Interviewer: What chemical problem does this site pose?

Designer: The target, a KANL3/Tex30 alpha/beta hydrolase-like domain-containing protein from Micrococcales, presents greasy side chains among polar backbone groups. A binder must cover the former without stranding the latter. All structures and outcomes here are computed, not measured.

Interviewer: The target sequence is: MAAAAVAGGMPAAGLLYLGYPLHSPGKPERLKDAHLDAIALPQRFLQGTNDPFQSGDLLDRLVERLPDARVDWVAGGDHSFLVAKGDRDQERVAEALGPRIAALLR

The starting 77-residue minibinder is: MEKKDGINFKFEKSKDGIPSATFLVPESKLTDEVLSLVVFLFQKFVEDPEEFRKDEKYKSLLKYLTGGNEVPFKLNQ

The predicted pose of the binder on its target:
Amino acid sequence: MAAAAVAGGMPAAGLLYLGYPLHSPGKPERLKDAHLDAIALPQRFLQGTNDPFQSGDLLDRLVERLPDARVDWVAGGDHSFLVAKGDRDQERVAEALGPRIAALLR
Amino acid sequence: MEKKDGINFKFEKSKDGIPSATFLVPESKLTDEVLSLVVFLFQKFVEDPEEFRKDEKYKSLLKYLTGGNEVPFKLNQ
């Protein structure tokens, strides 16, 4: 793995959420999203489509409501972005997602 | 930042056991390789939050990534 650059500074450009827990499994009627409306920074979500902490189009609707938010959906991905019938090697999955997050943050 | 312990990312586990991570993204400077490592560390946190917090290997990687700042863990169990 290449030497990592340290992301240590202020000011921040925005917030990145990995697997945002929009609701508890089985409780899509109780969303944990009200505090996000007060955040003025860009908000960027990486989320698996099979993540149990979100359902249907709920996260898409949240992102549409927020003033500066975007989501990149990992097709078939669970909470750790692993796909049941795909490559489940964590290191390879993470390597593939780095460039996608870089694009998401632009 | 002061209200979030003054570091670039925060690992949390709610009372319901939901692991999550928030990463405060600087305006520039993150490479694909750093972002890949962030995903990998998140995957390991999800796999076993208690062992992730204690494992010296992951502590060393986080220290390198943050420039030596502590990484807060909010484990509400």
């Amino acid at each position: 793995m290449a030497a990592a650059a340290v992301a240590g500074g202020m000011p921040a450009a925005g917030l990145l959420y990995l697997g945002y827990p929009l609701h508890s499994p089985g409780k899509p009627e109780r969303l944990k999203d009200a505090h996000l409306d007060a955040i003025a920074l860009p908000q960027r979500f990486l989320q698996g489509t099979n993540d149990p902490f979100q359902s249907g189009d709920l996260l898409d609707r949240l992102v549409e409501r927020l003033p500066d938010a975007r989501v990149d959906w990992v097709a078939g991905g669970d909470h750790s972005f692993l796909v049941a019938k795909g490559d489940r090697d964590q290191e390879r999955v993470a390597e593939a997602l780095g460039p996608r997050i870089a694009a998401l943050l632009r | 930042m002061e209200k979030k312990d003054g570091i670039n990312f925060k690992f949390e586990k709610s009372k319901d056991g939901i692991p999550s991570a928030t990463f405060l993204v600087p305006e520039s400077k993150l490479t694909d390789e750093v972002l890949s490592l962030v995903v990998f560390l998140f995957q390991k946190f999800v796999e076993d939050p208690e062992e992730f917090r204690k494992d010296e290997k992951y502590k060393s990687l986080l220290k390198y990534l943050t420039g030596g700042n502590e990484v807060p863990f909010k484990l509400n169990q």

How do they meet?

Designer: The binder's second strand pairs with target backbone between A13 and L18, while its first helix lies against target H79 to F81 and Q90 to L105. Each candidate modifies the best design so far, the parent.

Interviewer: What does D5->W + K10->F + F42->Y do?

Designer: Predicted affinity increases, making this the parent. In a binder loop, F10 reaches target M1, A2, A5 and M10, where lysine had no stable partner. On the helix, Y42 keeps ring packing against target L18 and F81 and adds hydrogen bonds to L18 and H79. Binder W5 makes no lasting contact. Either gain could be responsible.

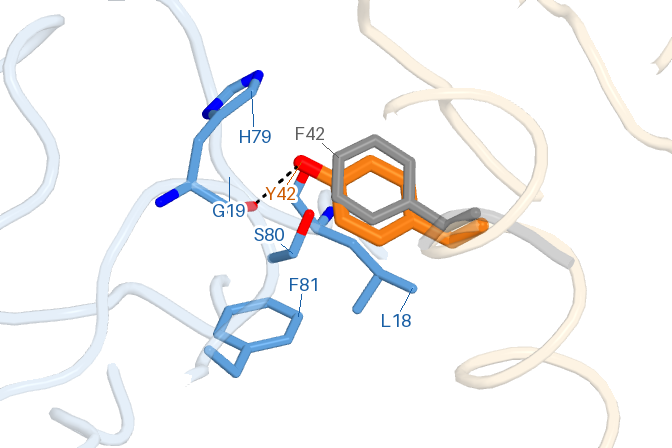
F42->Y beside target L18, H79 and F81, with the old side chain gray, the new orange and the target blue. Only one of the repeated predictions is pictured each time, with dashes for its possible hydrogen bonds; the text counts only contacts that most of the models share.

Interviewer: And F10->K + F23->I + L61->I?

Designer: Computed binding goes down. Position 10 gives up its new packing, and strand position 23 loses target L16 and L18, including backbone pairing with L16. Binder position 61 stays off the interface.

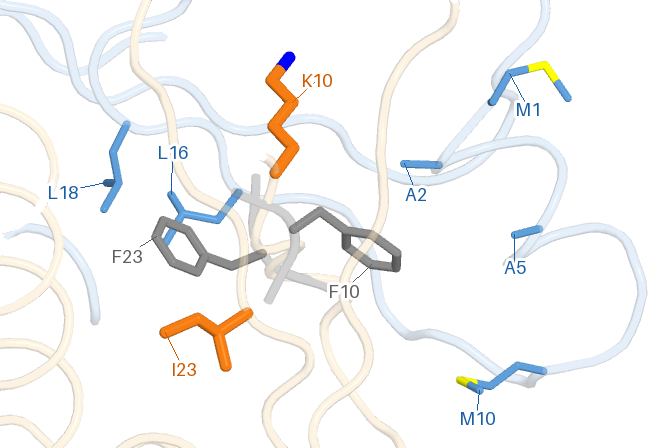
F23->I and F10->K with target M1, M10, L16 and L18.

Interviewer: What about N8->S + N69->K?

Designer: The modelled interface improves, and this becomes the parent. The pose shifts: binder N8 lay against target M10, whereas S8 pairs with the backbone of target L16 and L18. Along the same first strand, K4 bonds to target A13 and W5 covers target G14 and L15. Binder K69 has no steady contact, so serine seems the likelier cause.

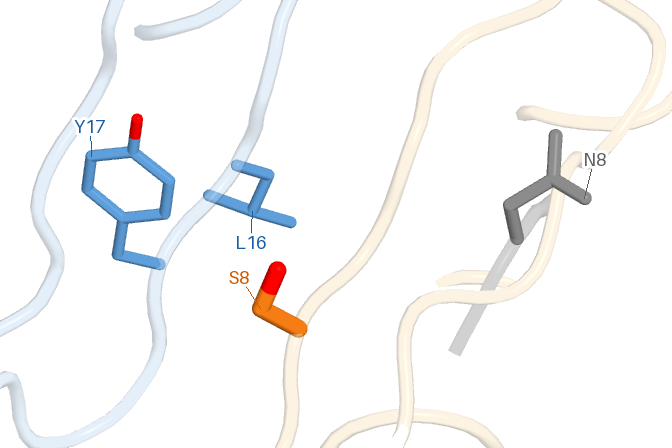
N8->S near target L16 and Y17, with the old binder overlaid on the new pose.

Interviewer: K4->Y + D32->E + F40->L?

Designer: Predicted affinity decreases sharply. Binder Y4 adds contacts with target M10 and P11, and both helix substitutions keep their partners. However, binder G17 loses its hydrogen bond to target H35, and binder V39 leaves target F81.

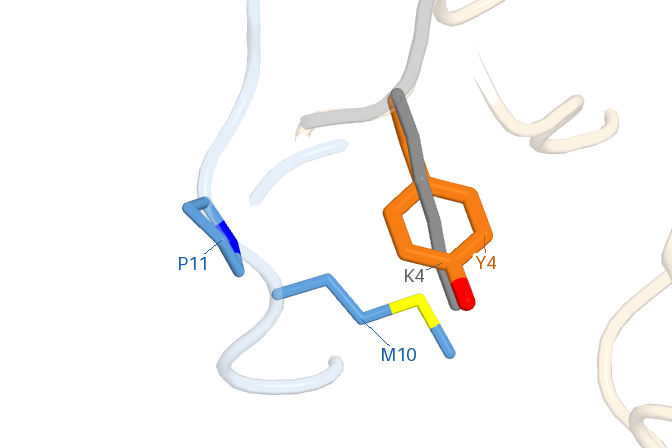
K4->Y beside target M10 and P11.

Interviewer: And just K4->Y + F40->L?

Designer: Computed binding again goes far down, with the same losses despite tyrosine's added contacts. The damage therefore doesn't require D32->E.

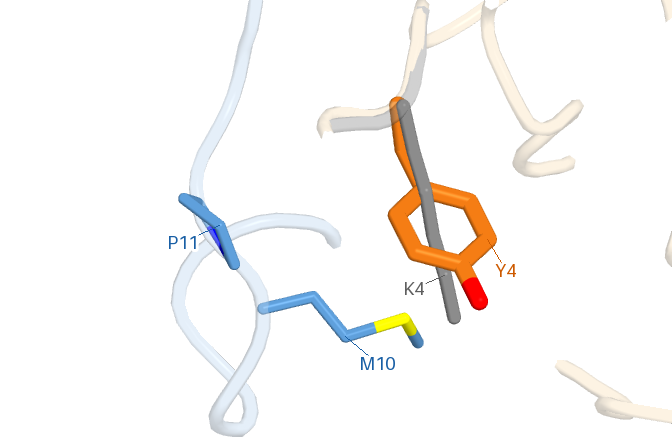
K4->Y with target M10 and P11.

Interviewer: How does K4->Y + G6->P fare?

Designer: The modelled interface deteriorates. Tyrosine again reaches target M10. Proline touches target A5 and A12 but loses glycine's backbone bond to target G14, plausibly because it has no amide hydrogen to donate.

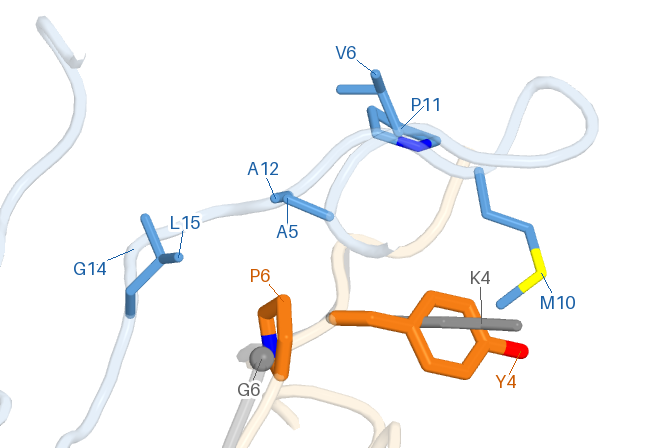
G6->P and K4->Y near target A5, M10, A12 and G14.

Interviewer: W5->N + S8->N + K29->Q?

Designer: Predicted affinity is about level, so the parent stays. The pose shifts, shedding the tryptophan's packing and first-strand pairing, while binder N8 and F10 return to the target's N-terminal stretch. Binder Q29 only grazes target R106. This alternative arrangement apparently compensates.

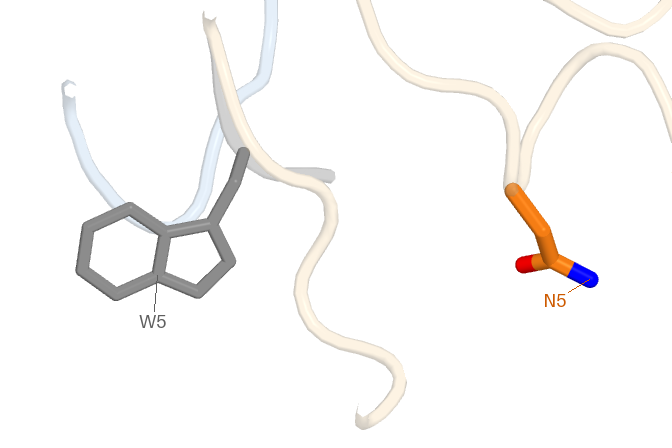
W5->N, with the old binder overlaid on the new pose.

Interviewer: What happens with W5->Q + G17->Q + E47->N?

Designer: The modelled interface deteriorates badly. Tryptophan covered target A13 to L15, R44 and L105; glutamine keeps only A13, and the strand pairing slips. Binder position 17 releases target H35, while N47 still bonds to target Q90. The broad ring may help hold this pose.

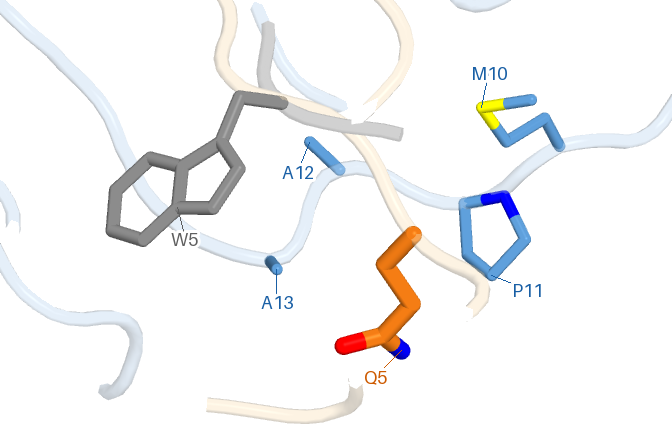
W5->Q near target M10 to A13, with the old binder overlaid on the new pose.

Interviewer: S8->Y + L24->F + Y42->K?

Designer: Computed binding goes down steeply. Binder Y8 retains the strand pairing, and F24 gains target V6 and M10. Binder K42 still hydrogen-bonds but loses target F81. Putting a charge where a ring lay among greasy groups is a plausible cost.

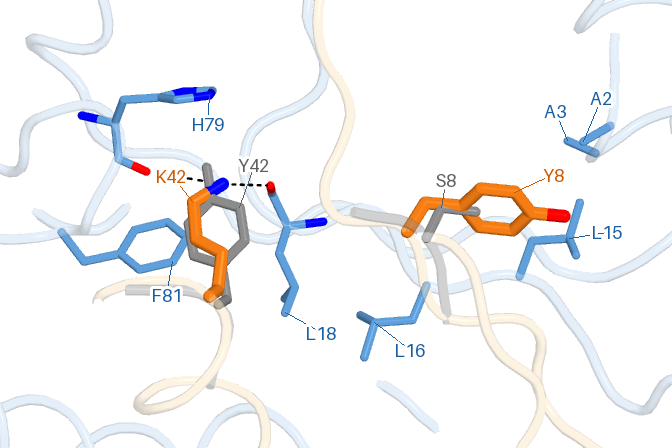
Y42->K and S8->Y with target L16, L18, H79 and F81.

Interviewer: What about D32->E + F40->L?

Designer: Predicted affinity decreases. Position 32 still meets target P99, and position 40 target Q90 and E91, so the contacts don't explain it. The drop is larger with K4->Y included, suggesting that tyrosine does harm of its own.

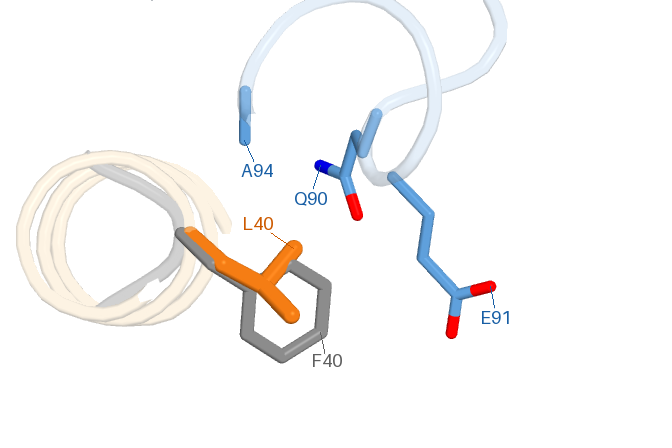
F40->L beside target Q90, E91 and A94.

Interviewer: D16->Y + L35->D + S36->N?

Designer: There is a large decrease in predicted affinity. Aspartate takes leucine's place against target G98, I101 and A102, probably burying a charge. Binder N36 lacks serine's hydrogen bonds to the backbone of target A94 and E95. Binder loop position 16 loses only marginal contacts.

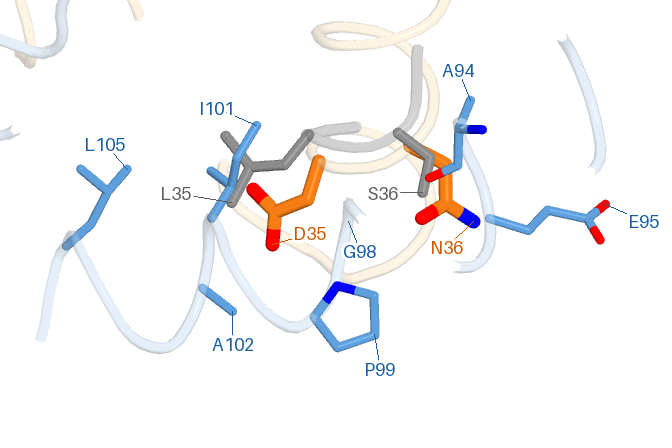
L35->D and S36->N against target A94, E95, G98, I101 and A102.

Interviewer: And I7->L + E12->K?

Designer: Computed binding goes down. Position 7 keeps target L16, and position 12 keeps target F53 while adding H79. The cost may lie elsewhere, in lost contacts from binder G17 to target H35 and binder V39 to target F81.

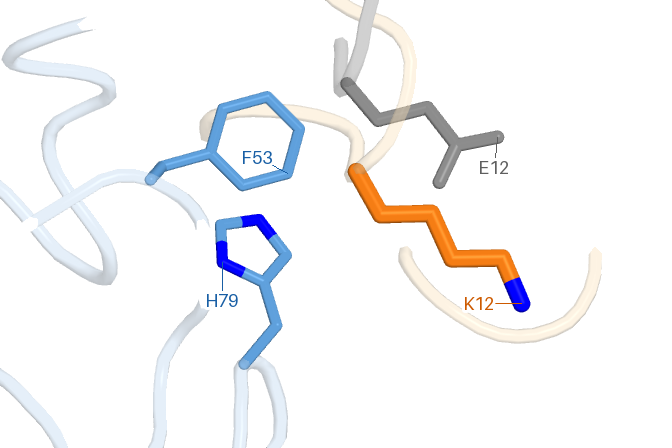
E12->K near target F53 and H79.

Interviewer: How about F10->L + S14->N + S36->G?

Designer: The modelled interface deteriorates. The parent's F10 rests on target Y17, Y20 and P21, which leucine fails to hold. Binder position 14 loses its backbone bond to target K32, and G36 has no hydroxyl for target A94 and E95. Any of these could matter.

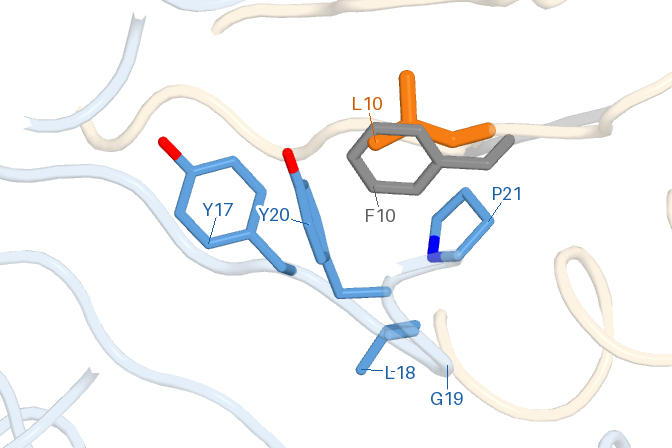
F10->L beside target Y17, Y20 and P21.

Interviewer: D32->S + F40->P?

Designer: Predicted affinity decreases. Serine keeps target P99, but proline trades target Q90 and E91 for A94 and E95. Proline may distort the binder helix, whose S36 loses its bond to target A94.

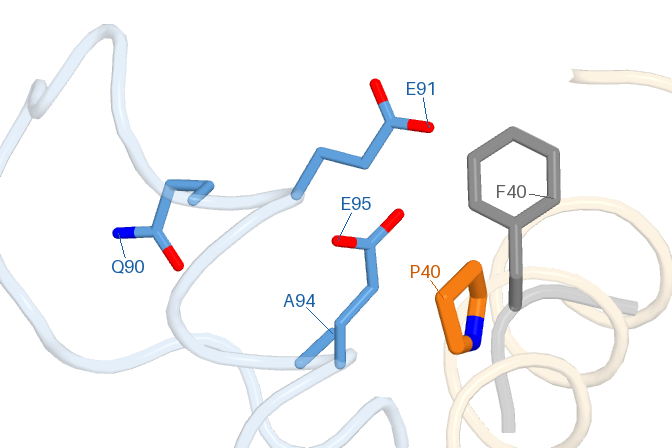
F40->P with target Q90, E91, A94 and E95.

Interviewer: What comes of K4->L + L24->I + K44->Y?

Designer: Computed binding goes down markedly. Binder L4 touches target M10 but forfeits backbone pairing with A13, and Y44 merely brushes target Q90, where lysine made a hydrogen bond. Binder position 24 remains unengaged, so the lost polar bonds are likelier explanations.

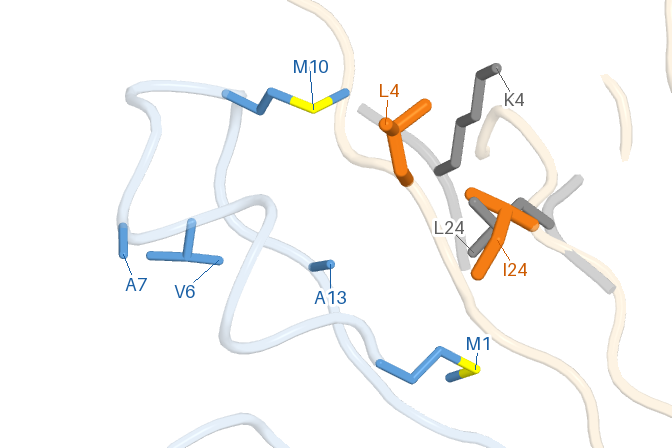
K4->L and L24->I near target V6, M10 and A13.

Interviewer: F9->V + D16->Q + L24->M?

Designer: The modelled interface deteriorates greatly. Binder V9 still meets target L18, Q16 skims target K32, and M24 gains target M10. Valine may cover target L18 less fully than phenylalanine, but the contacts hardly explain so large a drop.

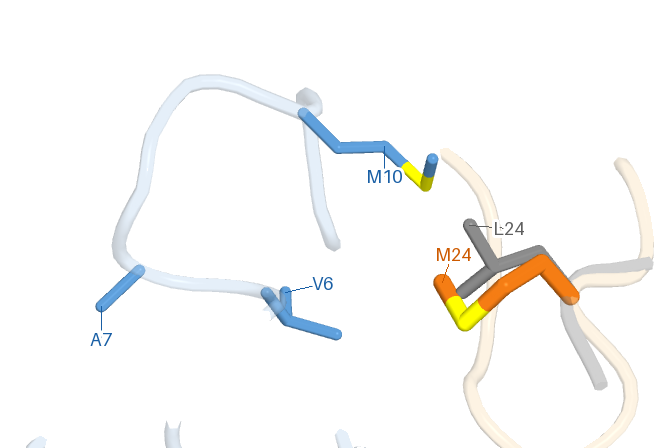
L24->M beside target V6, A7 and M10.

Interviewer: And E12->P + S14->E?

Designer: Predicted affinity decreases. Proline keeps target F53 and adds P21, but the binder loop loses its backbone bonds to target K32 and H35, perhaps because its shape changes.

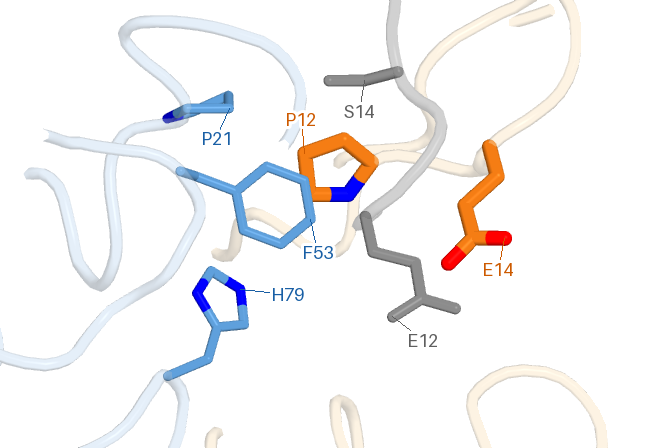
E12->P and S14->E with target P21, F53 and H79.

Interviewer: F10->T + L24->K?

Designer: Computed binding goes down. Threonine retains target P21 but loses Y17 and Y20, while lysine scarcely reaches target V6. As with the earlier replacements at binder position 10, the missing ring seems to cost packing.

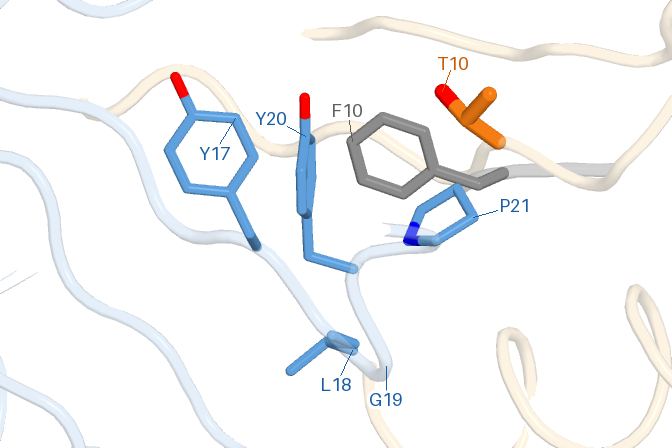
F10->T near target Y17, Y20 and P21.

Interviewer: Which design comes out best overall?

Designer: The one carrying D5->W + N8->S + K10->F + F42->Y + N69->K. Its predicted affinity is far above the start's, and its interface is modelled with confidence.

Its sequence is: MEKKWGISFFFEKSKDGIPSATFLVPESKLTDEVLSLVVFLYQKFVEDPEEFRKDEKYKSLLKYLTGGKEVPFKLNQ

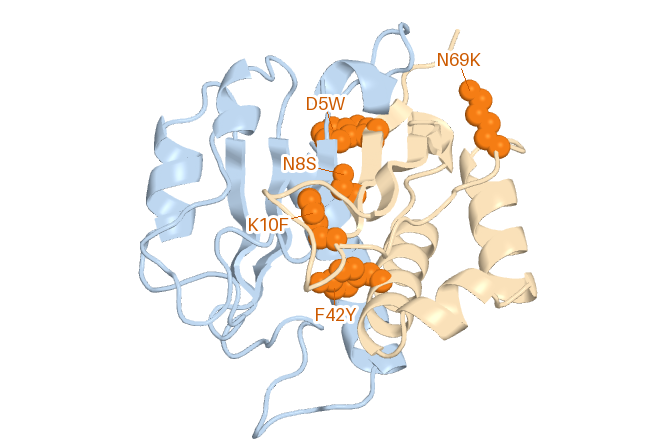
The final complex, target pale blue and binder pale orange, with side chains changed from the start as orange spheres.

Interviewer: So what does this target want from a binder?

Designer: The predictions favor a paired strand and a packed helix, though grouped substitutions leave individual roles inferred. Binder K4, G6 and S8 supply backbone bonds along target A13 to L18. Aromatics at binder positions 5, 9 and 10 cover nearby greasy surface, although another pose does about as well without W5. Small S14 and G17 in the binder loop bond to target K32 and H35.

On the binder helix, they favor hydrophobic L35, V39 and F40, a small hydroxyl at 36, and tyrosine at 42 for both packing and hydrogen bonding. Polar Q43, K44 and E47 gather around target Q90. They disfavor charge at binder positions 35 and 42, proline at 6, 12 and 40, tyrosine or leucine at 4, and trading existing hydrogen bonds for extra packing.